# Side-chain swaps in a nanobody against a Lar family restriction alleviation protein

Target, a restriction alleviation protein of the Lar family: MKLPVCPDCGLPPEFHWKNYTFGSCSGSLKCPNEHYRVQHSYWAGGKNKARHALEQKWAEAVNKIEVKNG

Starting nanobody, numbered sequentially along the chain: QVQLVESVGGLVQPGDSLRLSCAASGPFSSSTIMAWFRQVPGKEREFVSHIESGEPPDYADSVEGRFTISRDSAKRTVYLQMNTLAPEDTAAYYCAAVRRSYRGDDPYFEVSSWGQGTLVTVSS

Co-folded model of the target and the binder:
Amino acid sequence: MKLPVCPDCGLPPEFHWKNYTFGSCSGSLKCPNEHYRVQHSYWAGGKNKARHALEQKWAEAVNKIEVKNG
Amino acid sequence: QVQLVESVGGLVQPGDSLRLSCAASGPFSSSTIMAWFRQVPGKEREFVSHIESGEPPDYADSVEGRFTISRDSAKRTVYLQMNTLAPEDTAAYYCAAVRRSYRGDDPYFEVSSWGQGTLVTVSS
């Protein structure tokens, strides 16, 4: 299990992906209730690296929230 | 507007190396993302690599481990070192200036300037 759940609602985050011109892409990882969201720009063909970057950003964001609340 | 001029490409054999350079002139920020793209006839222009100050370079999966992007200390020239070239690397190569932009809440990369392109042919 790689991703912490949303600290507000306890639900696992979900990936969202969009494609733009010239292979420019946007990814996000957010809880279903949209309490927290992280984002990453990438180029087409780089989705695996983008997934890892989003996972890292999500984990860091949740850790910061839990540290501040604890 | 930034003007970008690529070096002359070439005709090479499989397994050869080639180094491309791209010189920028006009209004130019050291924080500008510099990128390389390529286009095979009949296909869309595709990302090859980019370099952004303060970030590790990024590469398309198809070139990672073989190509290296770099920038000189003056930040006006970007290079693409292409090793272990194969026929599938045959393409017109374009230098590009890129900035981070937004569409609604979605961040994405936006090409602000293109070079004229230079042909690299790897014999089959």
């Amino acid at each position: 299990m790689k991703l912490p759940v949303c600290p507000d609602c306890g639900l696992p985050p979900e990936f969202h992906w969009k494609n733009y011109t010239f292979g420019s892409c946007s990814g996000s990882l957010k809880c279903p209730n949209e309490h927290y969201r992280v984002q990453h720009s990438y180029w087409a063909g780089g989705k695996n690296k983008a997934r890892h970057a989003l996972e890292q950003k999500w984990a860091e964001a949740v850790n910061k929230i839990e540290v501040k609340n604890g | 507007q930034v003007q970008l001029v690529e070096s002359v490409g070439g005709l090479v054999q499989p397994g050869d190396s080639l180094r491309l350079s791209c010189a920028a002139s006009g209004p130019f920020s050291s924080s500008t993302i510099m990128a390389w793209f390529r286009q095979v006839p009949g296909k869309e222009r595709e990302f090859v690599s980019h370099i952004e100050s303060g970030e590790p370079p990024d590469y398309a999966d198809s070139v990672e481990g073989r190509f290296t992007i770099s920038r000189d200390s003056a930040k006006r020239t970007v290079y693409l070192q292409m090793n272990t070239l194969a026929p599938e690397d045959t393409a017109a190569y374009y230098c590009a200036a890129v900035r981070r932009s937004y569409r609604g809440d979605d961040p994405y990369f936006e090409v602000s300037s293109w070079g004229q392109g230079t042909l690299v042919t790897v014999s089959s």

All structures and binding changes here were computed by a prediction model, not measured.

## Arg103→Asp, Pro107→Tyr, Tyr108→Phe

These three CDR3 swaps were predicted to boost binding greatly, and the mutant became the parent. Arg103 had only rested against target Tyr20. Asp103 also hydrogen-bonded to it and formed a salt bridge with target Lys18, plausibly a better match for that positive charge. Tyr107 kept a backbone hydrogen bond to target Ser41 and traded one to Ser26 for one to Gln39. Phe108 stayed against Tyr20 but lost its backbone bond to Ser41. No swap could be credited alone.

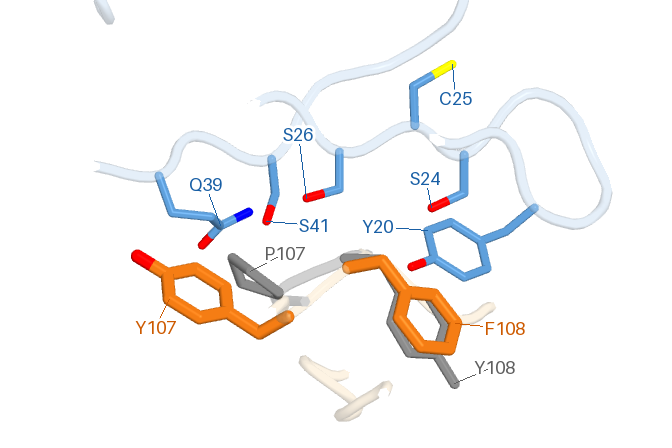
Pro107→Tyr and Tyr108→Phe near target Tyr20, Gln39 and Ser41, with old side chains gray, new ones orange and target residues blue. Throughout, dashed lines are the polar contacts of just the one model drawn; a bond that most other predictions lack is treated as absent in the text.

## Tyr107→Phe, Phe109→Ile

Predicted affinity fell sharply with this CDR3 pair, and the model could not place the mutant reliably. In the parent, Phe109 lay against target Ser41, Tyr42 and Trp43. A smaller, branched isoleucine may have covered that strand poorly, though the loss of Tyr107's hydroxyl could also have mattered.

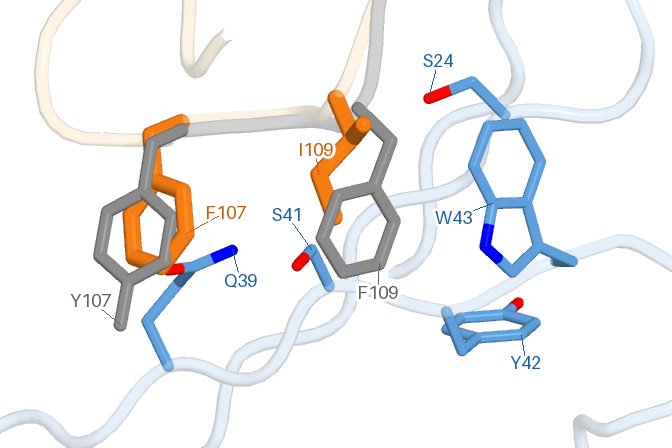
Phe109→Ile and Tyr107→Phe beside target Gln39, Ser41, Tyr42 and Trp43.

## Tyr59→Phe, Phe109→Ala

This mutant was less likely to bind, by the model. Ala109 still reached target Trp43 and made backbone hydrogen bonds, but no longer packed against Ser41 or Tyr42, suggesting that the ring's breadth was useful. In CDR2, position 59 lost its backbone bond to target Lys49.

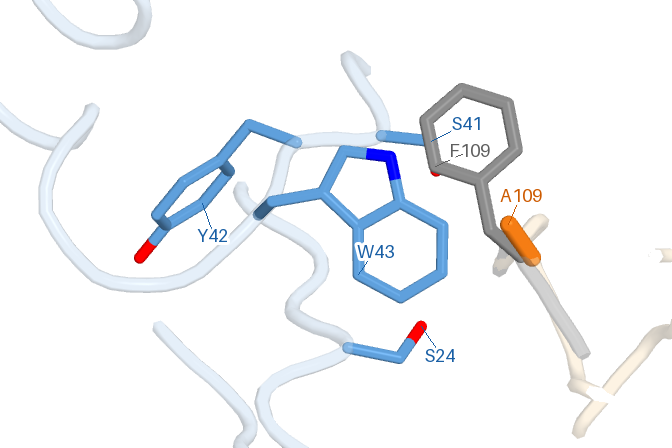
Phe109→Ala with target Ser24, Ser41, Tyr42 and Trp43.

## Tyr59→Trp, Asp105→Gln, Asp106→Thr, Phe108→Glu

Together, these swaps were predicted to diminish binding. Trp59 and Gln105 preserved their backbone bonds to the target. In CDR3, Thr106 replaced salt bridges to target Lys18 and Arg37 with hydrogen bonds to Ser26 and Arg37, while Glu108 put a charge against target Tyr20. Binder Glu64 also lost its salt bridge to target Lys49. The lost charge pairs may have outweighed the new hydrogen bonds.

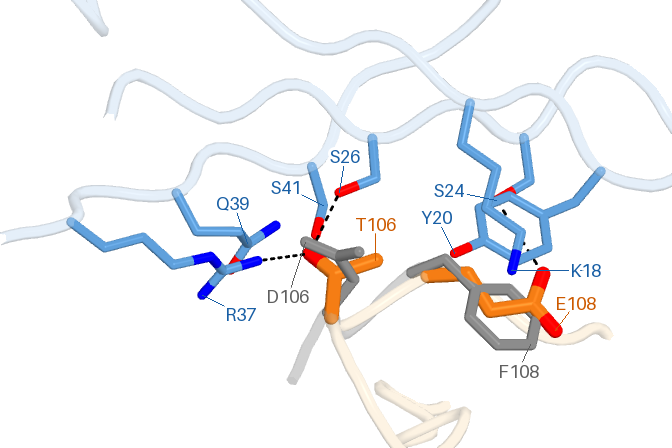
Asp106→Thr and Phe108→Glu near target Lys18, Tyr20, Ser26 and Arg37.

## Tyr107→Ser, Val111→Ile

Predicted affinity rose, making this CDR3 mutant the new parent. Ser107 retained the backbone bonds to target Gln39 and Ser41, and its small polar side chain hydrogen-bonded to both. Val111 had merely grazed target Trp43, whereas the larger Ile111 packed against target Phe22. Either change could have helped.

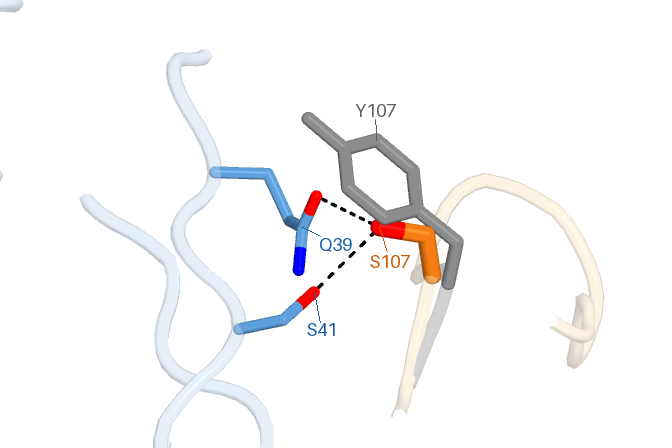
Tyr107→Ser beside target Gln39 and Ser41.

## Tyr59→Glu, Ser107→Tyr, Phe108→Tyr

The model scored this mutant below the parent. Tyr107 gave up serine's side-chain hydrogen bonds, a possible cost, although it added a backbone bond to target Ser26. Glu59 formed no salt bridge with nearby target Lys49, and Tyr108 lay against target Tyr20 as phenylalanine had.

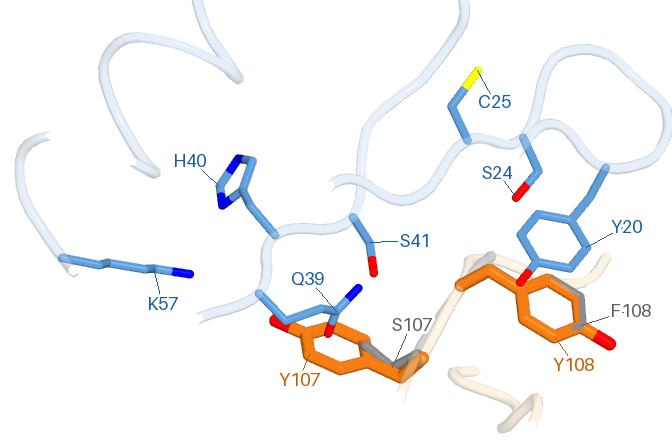
Ser107→Tyr and Phe108→Tyr near target Tyr20, Gln39 and Ser41.

## Glu52→Ala, Asp103→Tyr, Asp105→Gly, Phe108→Tyr

Predicted affinity fell with these four swaps. The clearest change was at 103, where tyrosine made no lasting contact and aspartate's hold on target Lys18 and Tyr20 was gone. Gly105 and Tyr108 kept their predecessors' contacts, and CDR2 position 52 had no steady partner before or after. The missing carboxylate at 103 was therefore the likeliest cause.

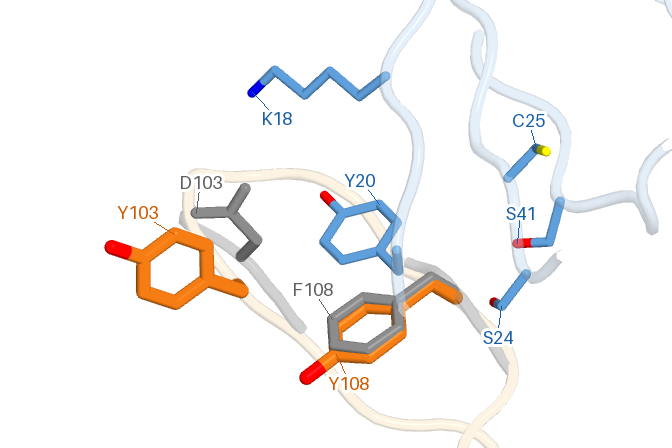
Phe108→Tyr and Asp103→Tyr with target Lys18 and Tyr20.

## Asp58→Asn, Tyr59→Phe, Phe109→Trp

Predicted binding was essentially unchanged, so the parent stayed. Trp109 reproduced phenylalanine's contacts with target Ser41, Tyr42 and Trp43, suggesting that another large aromatic ring could serve. In CDR2, Phe59 only brushed target Lys49, as tyrosine had. Asn58 lost the salt bridge to that lysine, but framework Asp61 formed one, perhaps compensating.

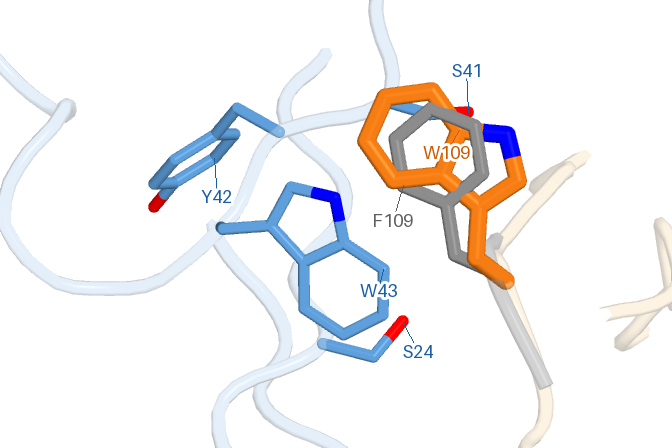
Phe109→Trp against target Ser41, Tyr42 and Trp43.

## Val98→Tyr, Asp106→Ala

This CDR3 pair was predicted to diminish binding severely, leaving no dependable model of the complex. Val98 had packed against target Trp43, where tyrosine may have been too bulky. Alanine could not supply Asp106's salt bridges to target Lys18 and Arg37 or its hydrogen bond to Ser26. The two effects could not be separated.

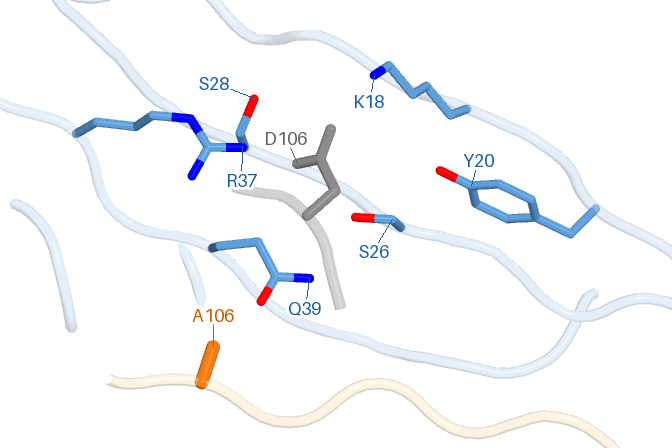
Asp106→Ala, overlaid on the parent's pose, near target Lys18, Ser26 and Arg37.

## Phe108→Ser, Phe109→Gln

By the model, this mutant was far less likely to bind, and its position on the target was uncertain. Both neighboring CDR3 rings became polar side chains, probably removing much of the nonpolar surface that had met target Tyr20, Tyr42 and Trp43.

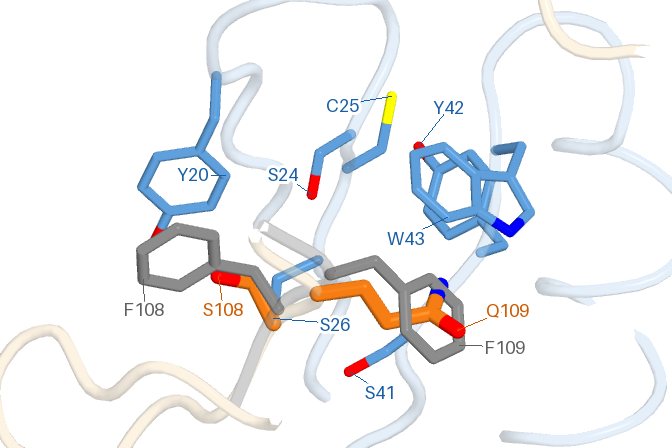
Phe109→Gln and Phe108→Ser with target Tyr20, Tyr42 and Trp43.

## Asp58→Glu, Asp106→Tyr

These swaps scored below the parent in the prediction. Glu58 kept its charge but lost the salt bridge to target Lys49. Tyr106 spread across target His16, Trp17, Lys18, Ser26 and Ser28 at the cost of aspartate's salt bridges. Binder Asp105 lost its backbone bond to target Arg37 and sat near Lys30 and the like-charged Glu34. The extra packing apparently did not offset these changes.

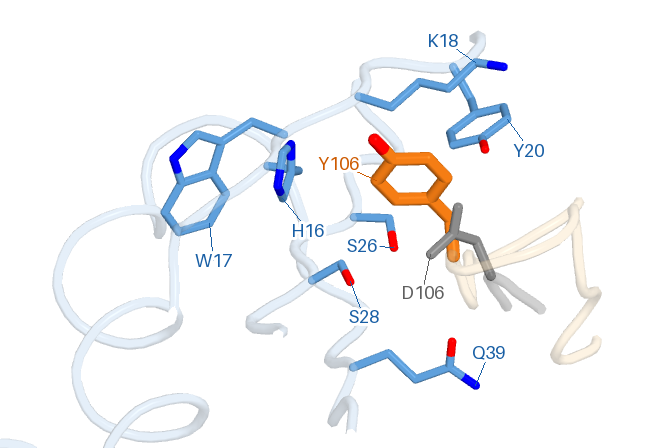
Asp106→Tyr near target His16, Trp17, Lys18, Ser26 and Ser28.

## Thr32→Asn, Asp58→Val, Asp106→Tyr, Ser107→Tyr

This combination was predicted to boost binding and became the parent. Here Tyr106 lay across target Lys18, Ser26, Gly27, Ser28 and Gln39 and hydrogen-bonded to Ser28. Tyr107 made backbone bonds to Ser26, Gln39 and Ser41. Neither Asn32 in CDR1 nor Val58 touched the target steadily, but binder Asp61 and Asp105 gained salt bridges to target Lys49 and Arg37, respectively.

Each tyrosine swap had already appeared in a mutant with lower predicted affinity, so their value seemed to depend on the surrounding residues.

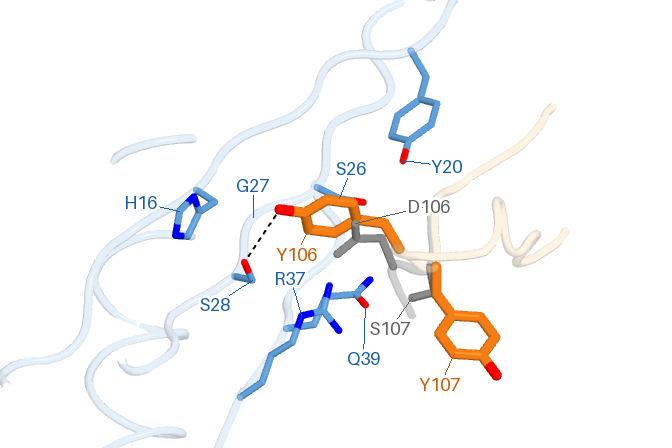
Asp106→Tyr and Ser107→Tyr along target Ser26, Gly27, Ser28 and Gln39.

## Asp103→Ser, Tyr106→Leu

Predicted affinity dropped steeply. Ser103, short and uncharged, scarcely reached target Lys18 and Tyr20, which aspartate had held. Of the target residues under Tyr106, leucine retained only Gln39. Two parts of the CDR3 interface thus thinned at once.

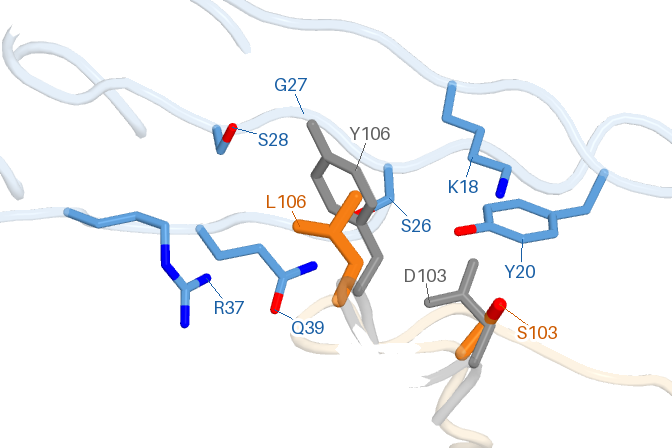
Tyr106→Leu and Asp103→Ser near target Lys18, Tyr20 and Gln39.

## Asp103→Ser, Tyr106→Met

This mutant scored far below the parent in the model. Flexible Met106 covered target Ser26, Gly27 and Ser28, more than leucine had, but lacked tyrosine's hydrogen bond. Ser103 again lost the hold on Lys18 and Tyr20. That shared swap was a likely contributor to both drops, although it was never tested alone.

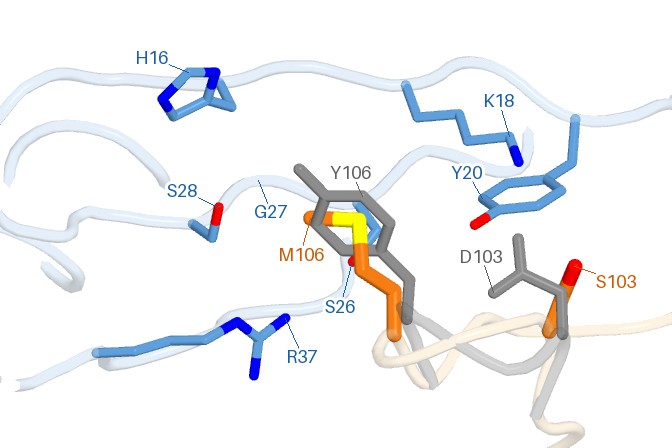
Tyr106→Met and Asp103→Ser with target Lys18, Tyr20, Ser26 and Ser28.

## Tyr107→Ser, Phe109→Thr

The pair was predicted to diminish binding greatly. Thr109 added a hydrogen bond to target Ser24 and still touched Trp43, but no longer packed against Ser41 or Tyr42. Ser107 kept only the backbone bond to Ser26, and binder Tyr106 lost target Ser28. Since serine had served at 107 in an earlier parent, removing the ring at 109 was the stronger suspect.

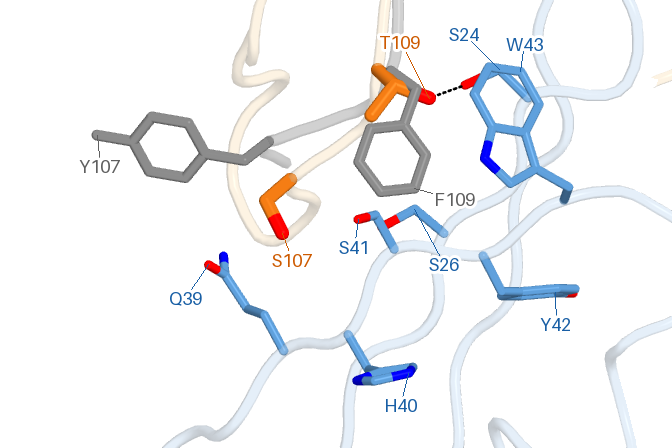
Phe109→Thr and Tyr107→Ser near target Ser24, Ser26, Tyr42 and Trp43.

## Asp103→Tyr, Tyr106→Thr, Phe108→Gly, Ile111→Lys

The model judged this CDR3 mutant much less likely to bind and found no convincing placement for it. The swaps removed the carboxylate facing target Lys18, the ring over Ser26 to Ser28 and the ring against Tyr20, and put a charge where isoleucine had met Phe22. Any of these could have contributed.

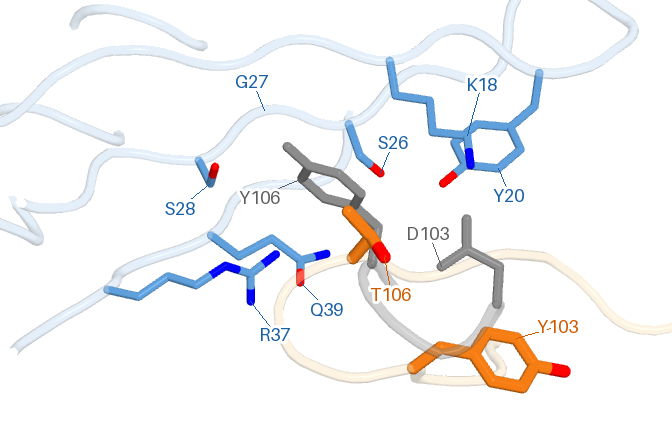
Tyr106→Thr and Asp103→Tyr, overlaid on the parent's pose, near target Lys18, Tyr20 and Ser26.

## Arg100→Asn, Tyr106→Thr

Predicted affinity held about level, and the parent was kept. CDR3 position 100 only grazed target Ser41 with either side chain. Thr106 exchanged tyrosine's broad packing for hydrogen bonds to target Ser26 and Arg37, while binder Asp105 gained a salt bridge to Lys18. With Asp103 in place, a ring at 106 appeared dispensable.

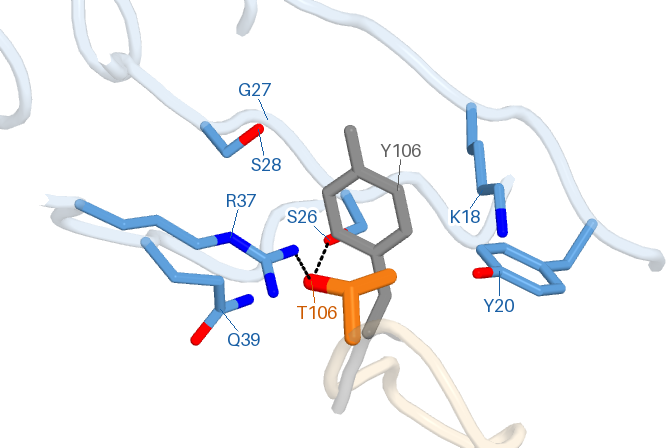
Tyr106→Thr with target Lys18, Ser26 and Arg37.

## The resulting nanobody

The best design carried Thr32→Asn, Asp58→Val, Arg103→Asp, Asp106→Tyr, Pro107→Tyr, Tyr108→Phe and Val111→Ile. Its predicted binding was far above the starting nanobody's, and its interface was modelled with confidence.

Final sequence: QVQLVESVGGLVQPGDSLRLSCAASGPFSSSNIMAWFRQVPGKEREFVSHIESGEPPVYADSVEGRFTISRDSAKRTVYLQMNTLAPEDTAAYYCAAVRRSYDGDYYFFEISSWGQGTLVTVSS

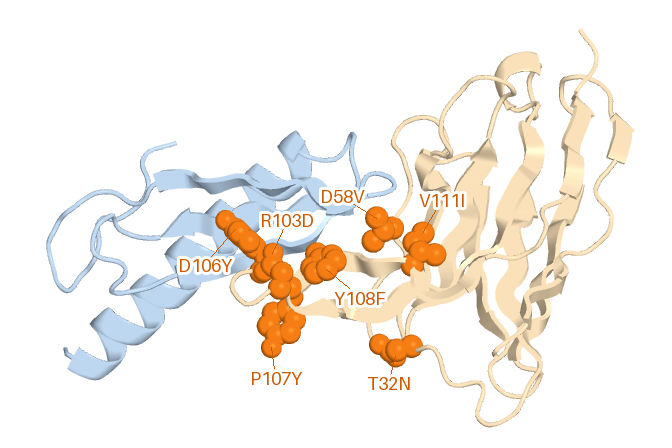
The final complex, with the target pale blue, the binder pale orange and side chains that differ from the start as orange spheres.

## What this target wants from a binder

The predictions favored nonpolar cover for the target's aromatic residues. Binder position 109 needed a large ring, phenylalanine or tryptophan, against target Ser41, Tyr42 and Trp43. Binder Phe37, Phe47, His50 and Val98 also met Trp43, while Phe108 covered target Tyr20, and Ile111 and Trp114 met target Phe22.

They also favored acidic partners for the target's positive charges: Asp103 for Lys18, Asp105 for Arg37, and framework Asp61 and Glu64 for Lys49.

Binder positions 106 and 107 were more adaptable. Tyrosine or threonine served at 106 in the final setting. Position 107 bonded to the target's strands largely through its backbone and accepted tyrosine or serine, depending on its neighbors.

The predictions argued against nonaromatic residues at 108 or 109, against giving up Asp103 and, less certainly, against bulk at 98. Because every mutant combined several swaps, these preferences remained inferences.